Biochemist: The site on this Campylobacter tetratricopeptide repeat protein mixes exposed hydrophobic side chains with charged ones, mostly on helices. How does a nanobody cover the first kind while satisfying the second?

The target sequence: QKACDGGNALGCYNLGVLYAKGQGVRQDYQKAAQLYQKACDGGNALGCYNLGVLYAKGQGVRQDYQKAAQLYQKACDGGNAVGCYNLGVLYKNSQSFSTAKQYYGKACDLGLQLGCDGYRKLNERGVN

The starting nanobody: QVQLVESGGGLVQPGGSLRLSCAASRSLIDFDIVGWYRQAPGKERESVASHTSDGITDYADSVKGRFTISRDNAKNTVYLQMNSLKPEDTAVYYCTTVSAADNRRSWGQGTQVTVSS

Predicted starting complex, target first:
């Protein structure tokens, strides 16, 4: 609680993880979502990413795919490679292949090999 | 660190099925992506299937409709169900995990799948 007070984004993120996993506290996805939101608002890309996952799955919040994508976008823009990769998969599955290739490329540039693999496969299929 | 141990490979005739298992030494909820790669003789390792933390699956075009990735969190095990196997599926299959916090990737030792008549 105190680590998160005063807008410490890393503290809010770390406390959110404890509630999401039930480590030293009773698992509480609703509390985790609140803490991840504070972390994300404070510029913590992992907080944005984790909150996106909760919205995608409807854990502790009402499921909202569009909100999840917005949060993955913020995470990706903040340097979270898995957030970029998740956007790539979402766009690929929606058959928006050029957009998927773009996000896979961003994930690759951030060091996630899965992004490099996704980019290469779409490039080989002639996607621009 | 996580230890990943694949099993379930073997020799099978074209058209047959195999189910690969990957036992993890830690809880699968700690990982943001789990997946399977394969490497055929003389070829680069390629992604076969992935399962993201938000529940979305992705498959290589060559296996779509024939392979299914799944997980059992209670057993800390990732599965790859392989149906309608072809000689082109012959490869060593590797289980992998990724954590979003540091992009750290873990690999198993691999299990051989051979499809031949």
């Amino acid at each position: 609680q105190k680590a998160c007070d005063g807008g410490n984004a890393l503290g809010c993120y770390n406390l959110g993880v404890l509630y999401a996993k039930g480590q030293g506290v009773r698992q509480d996805y609703q509390k985790a979502a609140q803490l991840y939101q504070k972390a994300c608002d404070g510029g913590n890309a992992l907080g944005c990413y984790n909150l996106g996952v909760l919205y995608a799955k409807g854990q502790g919040v009402r499921q909202d795919y569009q909100k999840a994508a917005q949060l993955y976008q913020k995470a990706c823009d903040g340097g979270n490679a898995v957030g970029c990769y998740n956007l790539g998969v979402l766009y690929k599955n929606s058959q928006s292949f050029s957009t998927a290739k773009q996000y896979y490329g961003k994930a690759c540039d951030l060091g996630l090999q899965l992004g490099c693999d996704g980019y290469r496969k779409l490039n080989e299929r002639g996607v621009n | 660190q996580v230890q990943l141990v694949e099993s379930g490979g073997g020799l099978v005739q074209p058209g047959g099925s195999l189910r690969l298992s990957c036992a993890a030494s830690r809880s699968l909820i700690d990982f943001d992506i789990v997946g399977w790669y394969r490497q055929a003789p003389g070829k680069e390792r390629e992604s076969v299937a992935s399962h993201t933390s938000d529940g979305i699956t992705d498959y290589a075009d060559s296996v779509k409709g024939r392979f299914t990735i799944s997980r059992d969190n209670a057993k800390n095990t990732v599965y790859l169900q392989m149906n309608s196997l072809k000689p082109e599926d012959t490869a060593v299959y590797y289980c992998t995990t990724v954590s979003a916090a540091d992009n750290r990737r873990s690999w198993g030792q691999g299990t051989q799948v051979t499809v031949s008549s």

Structural biologist: Every structure and binding outcome here is a computed prediction, with no assay behind it. Numbering runs sequentially along each chain, without an antibody scheme. Initially, binder I33 sits against target V82, Y85 and L114, while binder D30, E46, D58 and D61 pair with target K21, K121, K92 and R125, respectively.

Biochemist: With that as the parent sequence, what impact do D30K, S53V and D58Y have?

Structural biologist: Predicted binding strength decreases. In CDR1, position 30 loses its salt bridge to target K21. In CDR2, valine trades a hydrogen bond to target Y49 for packing on the target's V53, and tyrosine touches target K92 without pairing its charge. Binder D61 picks up that lysine, but the lost polar contacts probably outweigh this.

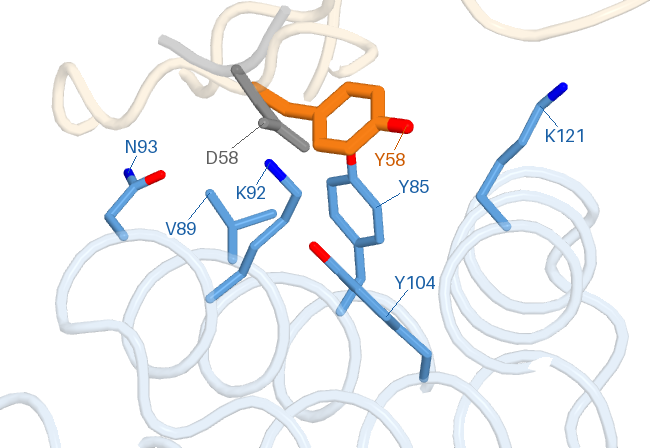
D58Y near target V89 and K92, with the old side chain gray, the new one orange and target residues blue. These views use one predicted model apiece and draw its polar contacts as dashes; the description keeps to bonds found in a majority of the models.

Biochemist: Should V98F go into affinity maturation?

Structural biologist: No, it is predicted to undermine binding. The ring keeps the valine's contact with target L112 and adds V82, but binder A100 leaves target Y49, and binder N103 loses its hydrogen bond to the target's L110 backbone. The bulk may displace the rest of CDR3.

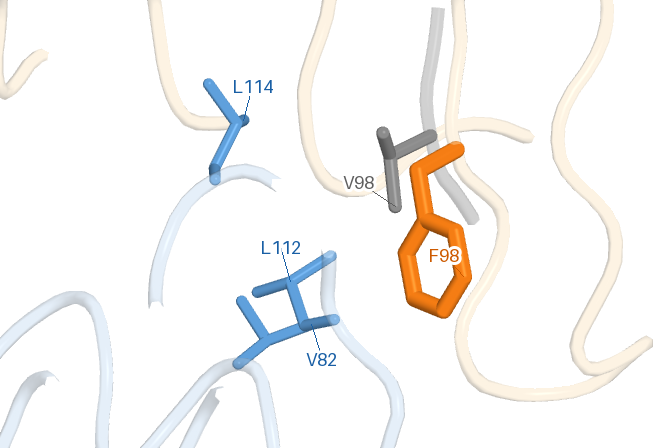
V98F beside target V82, L112 and L114.

Biochemist: Suppose we introduce D32I, S53Y and T57Q. What happens?

Structural biologist: Predicted binding falls sharply, with no reliable placement of the nanobody. Binder D32 and S53 both hydrogen-bond to target Y49 in the parent sequence, whereas T57 only grazes target N93. Disturbing both tyrosine partners is a plausible cause, though no replacement is isolated.

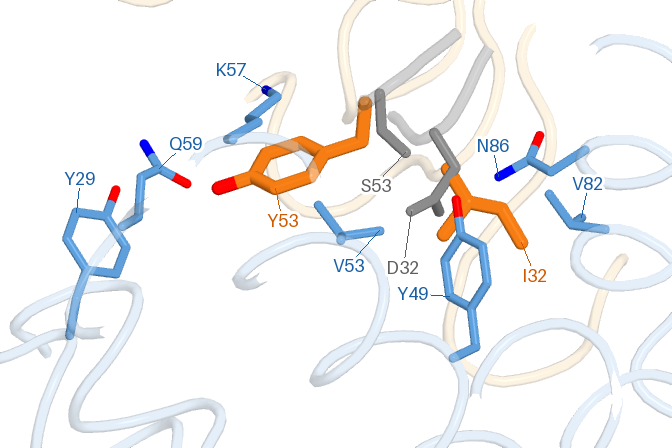
S53Y and D32I around target Y49, V53 and V82.

Biochemist: Would I56T make the binder worse or better?

Structural biologist: Neither, by prediction, so the parent sequence stays. The smaller, more polar threonine keeps isoleucine's contact with target V89 and gives up L90, which suggests some tolerance at this CDR2 position.

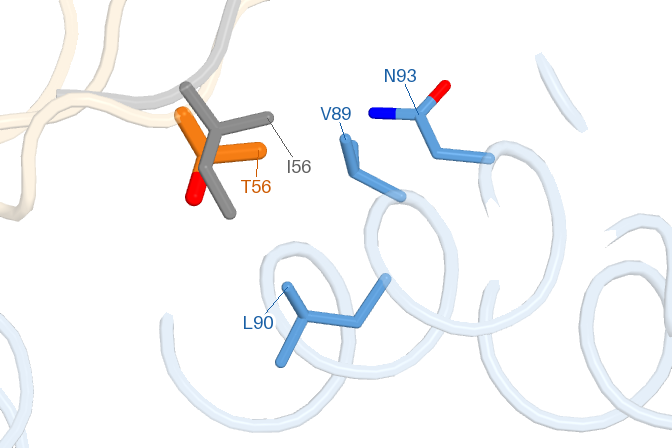
I56T near target V89, L90 and N93.

Biochemist: Rate T52R, V98L and A100S together: helps, hurts or neutral?

Structural biologist: The combination hurts badly in the model, leaving no dependable pose. Binder T52 originally brushes target Y85 and N86, V98 rests on target L112, and A100 on target Y49 and V82. A long cation or an added hydroxyl may suit these largely nonpolar surroundings poorly, but the effects are inseparable.

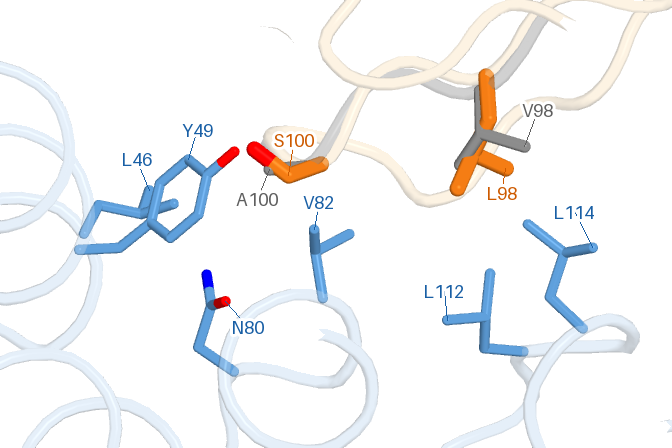
A100S and V98L near target Y49, V82 and L112.

Biochemist: Is the design with S53G, T57D and Y59H worth pursuing?

Structural biologist: No, it is expected to bind worse. Glycine exchanges serine's hydrogen bond to target Y49 for a backbone bond to target K57. Position 57 loses its faint contact with target N93, and 59 stays marginal beside target K92. Glycine might loosen CDR2, but the contacts identify no clear cause.

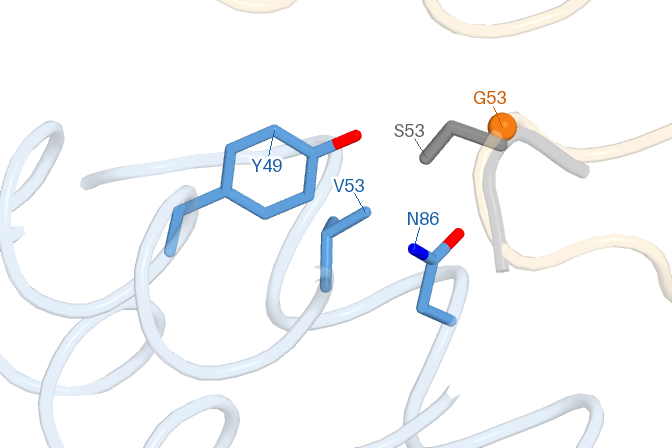
S53G near target Y49, V53 and N86.

Biochemist: How does R105E affect binding strength?

Structural biologist: It increases in the prediction, and this design becomes the parent sequence. The CDR3 arginine hardly meets the target, whereas glutamate packs against target L112 and Q113 and hydrogen-bonds to the backbone of Q113 and L114. A carboxylate suits exposed backbone amides, which probably explains the gain despite binder N103 losing its bond. Framework Y37 also switches its hydrogen bond from target D117 to the L114 backbone.

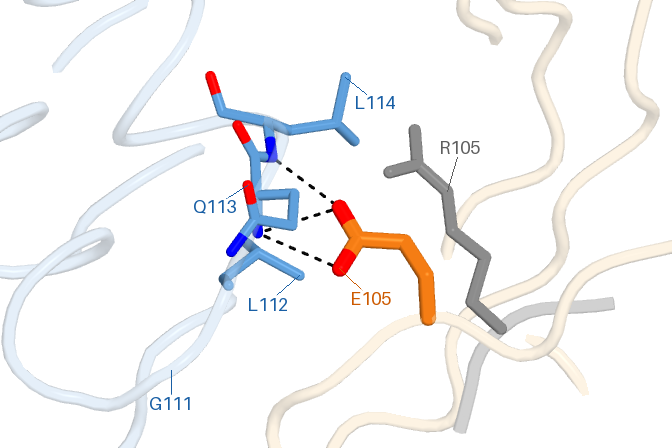
R105E beside target L112, Q113 and L114.

Biochemist: Should T52L, S53T and I56L go into the maturation round?

Structural biologist: Yes, they seem to boost modelled binding, and all three join the parent sequence. Binder L52 packs against target Y85, N86 and V89, where threonine made only glancing contact. Binder L56 covers target V89 as well as L90, while T53 gives up the bond to target Y49. Fuller hydrophobic coverage probably drives the shared gain.

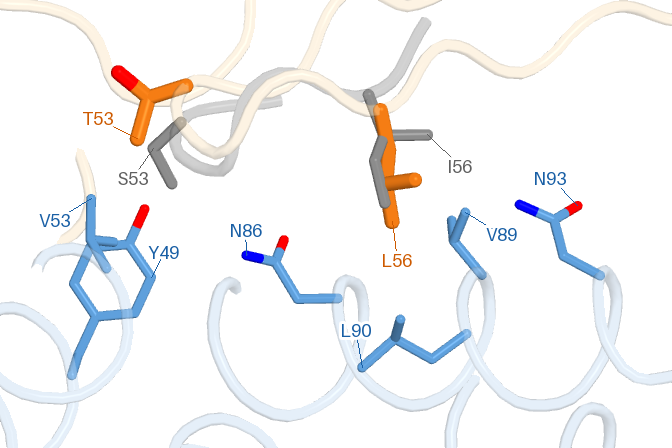
S53T and I56L near target Y49, V53, V89 and L90.

Biochemist: What happens if we add I33W, D58L and S99W?

Structural biologist: Expected binding drops steeply, and the model finds no convincing arrangement. Binder I33 already fits against target V82, Y85 and L114, with S99 just beside V82, so two tryptophans may overcrowd that patch. Leucine also cannot keep binder D58's salt bridge to target K92.

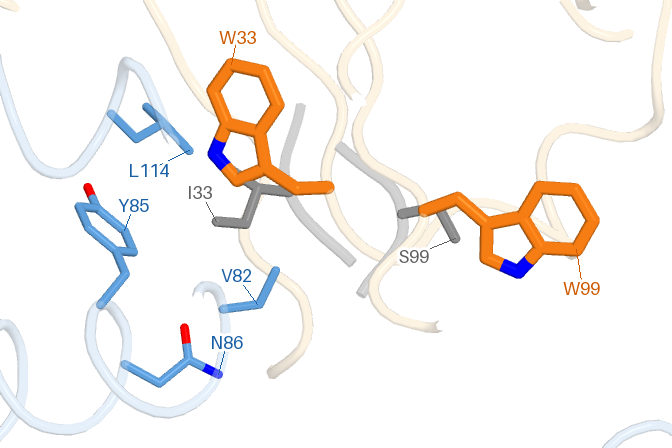
I33W and S99W around target V82, Y85 and L114.

Biochemist: Hypothetically, are T57V and S99G better or worse?

Structural biologist: Neither in the prediction, so they are left out. Position 57 goes from grazing target N93 to bonding with it through the binder backbone, and 99 remains barely in reach of target V82. Neither side chain seems to contribute much.

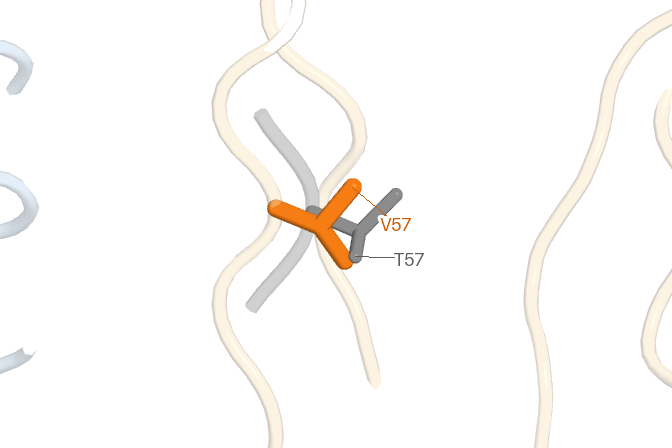
T57V, with no target residue close enough to be drawn.

Biochemist: How do you rate L52I, T53A and E105Q?

Structural biologist: They hurt predicted binding. Isoleucine keeps target Y85 and N86 but misses V89, and the neutral glutamine loses glutamate's bonds to the target's Q113 and L114 backbone. Binder A53 gains a backbone bond to target K57, apparently too little to compensate.

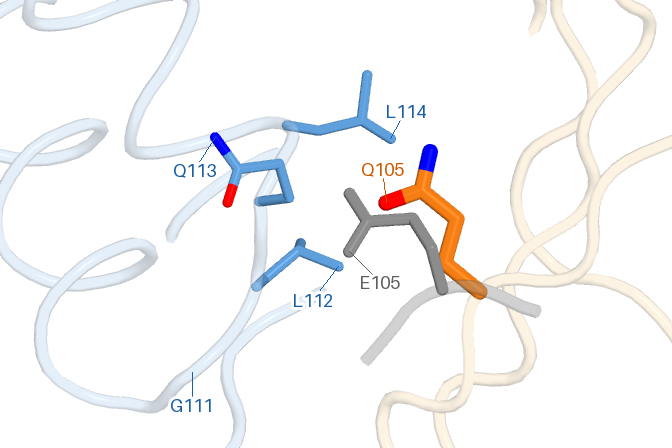
E105Q beside target L112, Q113 and L114.

Biochemist: Is L52I with E105Y worth pursuing?

Structural biologist: No, it is modelled to bind worse. Tyrosine preserves the packing on target L112 and Q113 and the bond to the L114 backbone, but loses the bond to Q113. Isoleucine again falls short of target V89, so either replacement could be responsible.

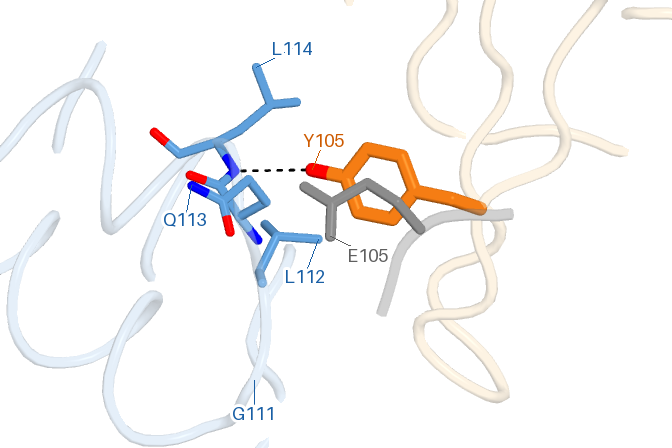
E105Y near target L112, Q113 and L114.

Biochemist: What is the impact of D30I, D32L and V98P?

Structural biologist: Predicted binding strength decreases greatly. Position 30 leaves target K21 for K57 and Q59, and position 32 loses target Y49, although proline still touches target L112 and adds V82. Framework salt bridges to target R120 and K121 also vanish. The nanobody shifts, perhaps because the CDR1 aspartates help orient it.

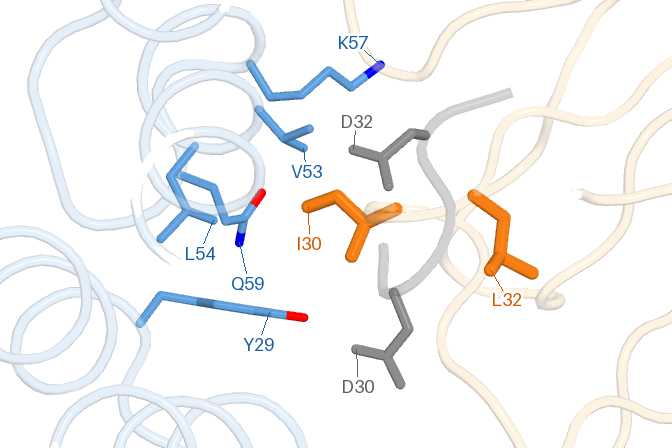
D30I and D32L near target V53, K57 and Q59, with the old binder laid onto the new pose.

Biochemist: Do I33T and L52V belong in the maturation round?

Structural biologist: No, they are predicted to undermine binding severely. Binder T33 keeps target L114 but loses V82 and Y85, while binder V52 retains Y85 and loses N86 and V89. Shrinking both side chains probably leaves the hydrophobic center underfilled.

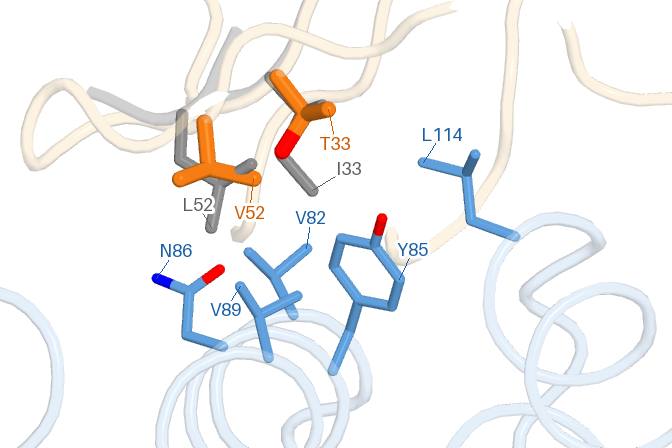
I33T and L52V around target V82, Y85, V89 and L114.

Biochemist: Say we introduce L52Y and D54Q. What follows?

Structural biologist: Computed binding decreases sharply. Tyrosine hydrogen-bonds to target Y85 and still reaches V89, but loses N86. Glutamine gives up aspartate's bond to target Y72 and lies against K57. Binder I33 also leaves target V82, so the larger residues may disturb the neighboring fit.

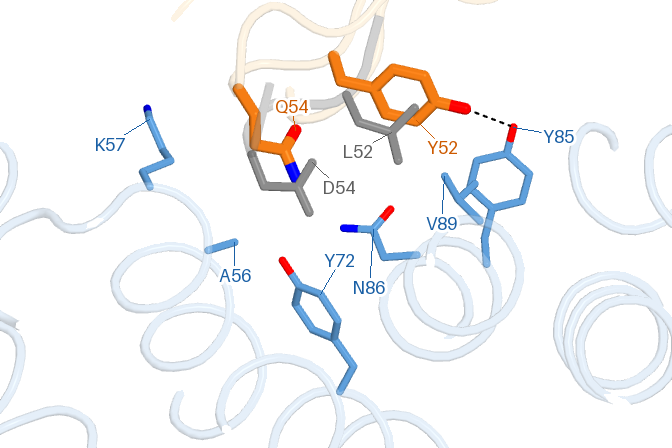
L52Y and D54Q near target K57, Y72, Y85 and V89.

Biochemist: Would T53A and D102T make it worse or better?

Structural biologist: Better, by prediction, and both enter the parent sequence. Alanine settles against the target's V53, which threonine only brushes. Binder D54, T57 and D58 gain hydrogen bonds to target N86, N93 and Y104, respectively, although binder E105 loosens to marginal contact. A smaller residue may let CDR2 seat more closely. Position 102 has no stable contact before or after, so its share is unexplained.

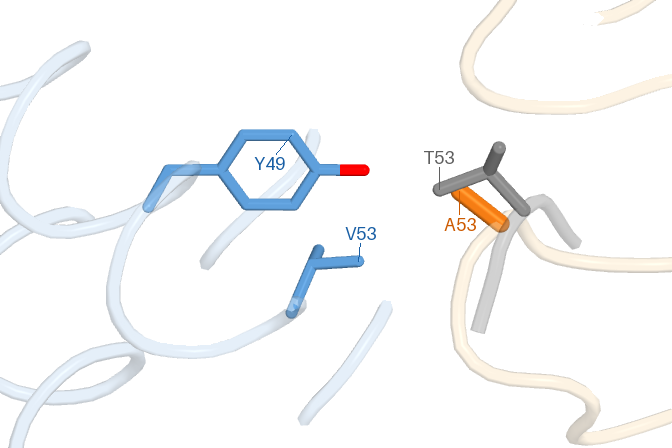
T53A beside target Y49 and V53.

Biochemist: Do L52I, N103G and E105Q help, hurt or do nothing?

Structural biologist: They hurt modelled binding badly. Isoleucine again misses target V89, and glycine removes the bond to the target's L110 backbone that binder N103 has regained. Binder D54 also loses target N86. Position 105 is marginal with either residue here, so suspicion falls more on the other two.

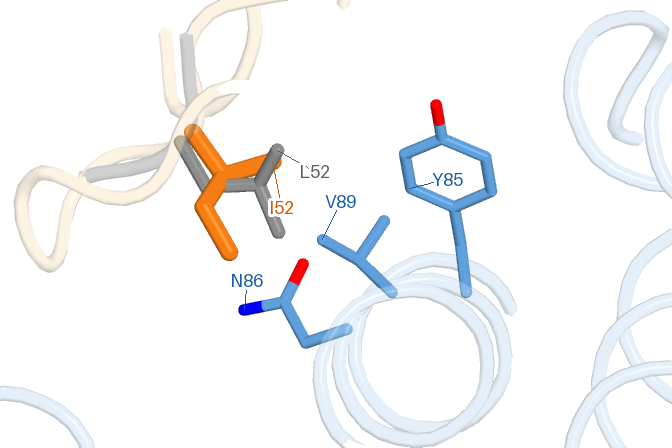
L52I near target Y85, N86 and V89.

Biochemist: Is S50I worth pursuing?

Structural biologist: No, it is predicted to bind worse. Isoleucine packs on target Y85 but cannot reproduce serine's hydrogen bond to it. The salt bridge from binder E46 to target K121 and the bond from binder D58 to target Y104 also disappear. This CDR2 position seems to prefer a small polar residue.

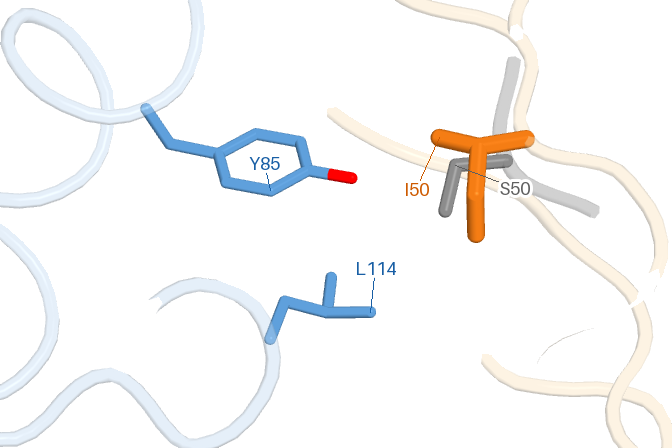
S50I beside target Y85 and L114.

Biochemist: Which design comes out best overall?

Structural biologist: The one carrying T52L, S53A, I56L, D102T and R105E relative to the start. It is predicted to bind far better than the original, with a confidently modelled interface.

Its sequence: QVQLVESGGGLVQPGGSLRLSCAASRSLIDFDIVGWYRQAPGKERESVASHLADGLTDYADSVKGRFTISRDNAKNTVYLQMNSLKPEDTAVYYCTTVSAATNRESWGQGTQVTVSS

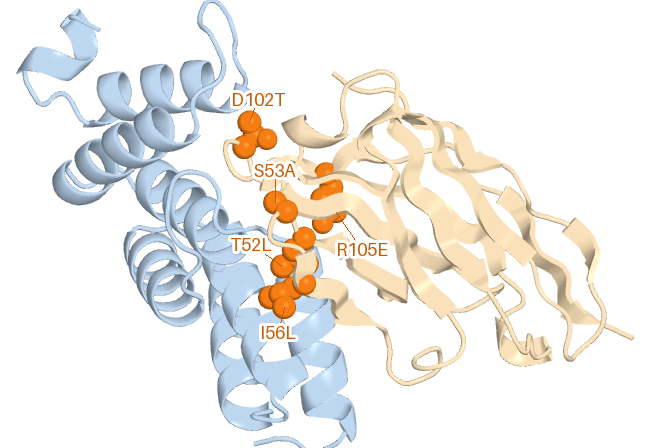
The whole final complex, with the target pale blue, the binder pale orange and side chains that differ from the start as orange spheres.

Biochemist: So what does this target want from a binder?

Structural biologist: The predictions favor well-fitted aliphatic side chains over target V82, Y85, V89, L90, L112 and L114: isoleucine at binder position 33, leucine at 52 and 56, and valine at 98, with alanine at 53 nearby. Position 56 shows some tolerance.

Around that center, they favor keeping polar partners: binder D32 for target Y49, S50 for Y85, D54 for Y72 and N86, and N103 for the L110 backbone. Binder D30, E46, D58 and D61 meet the target's positive charges. Glutamate is favored over arginine at binder position 105, though its contacts vary between designs.

They disfavor extra bulk at binder position 98, isoleucine at 50, and combinations that overfill or shrink 33 and 52 or trade the interface aspartates for hydrophobic residues. Most of those lessons rest on grouped replacements, so they are less certain for any single position.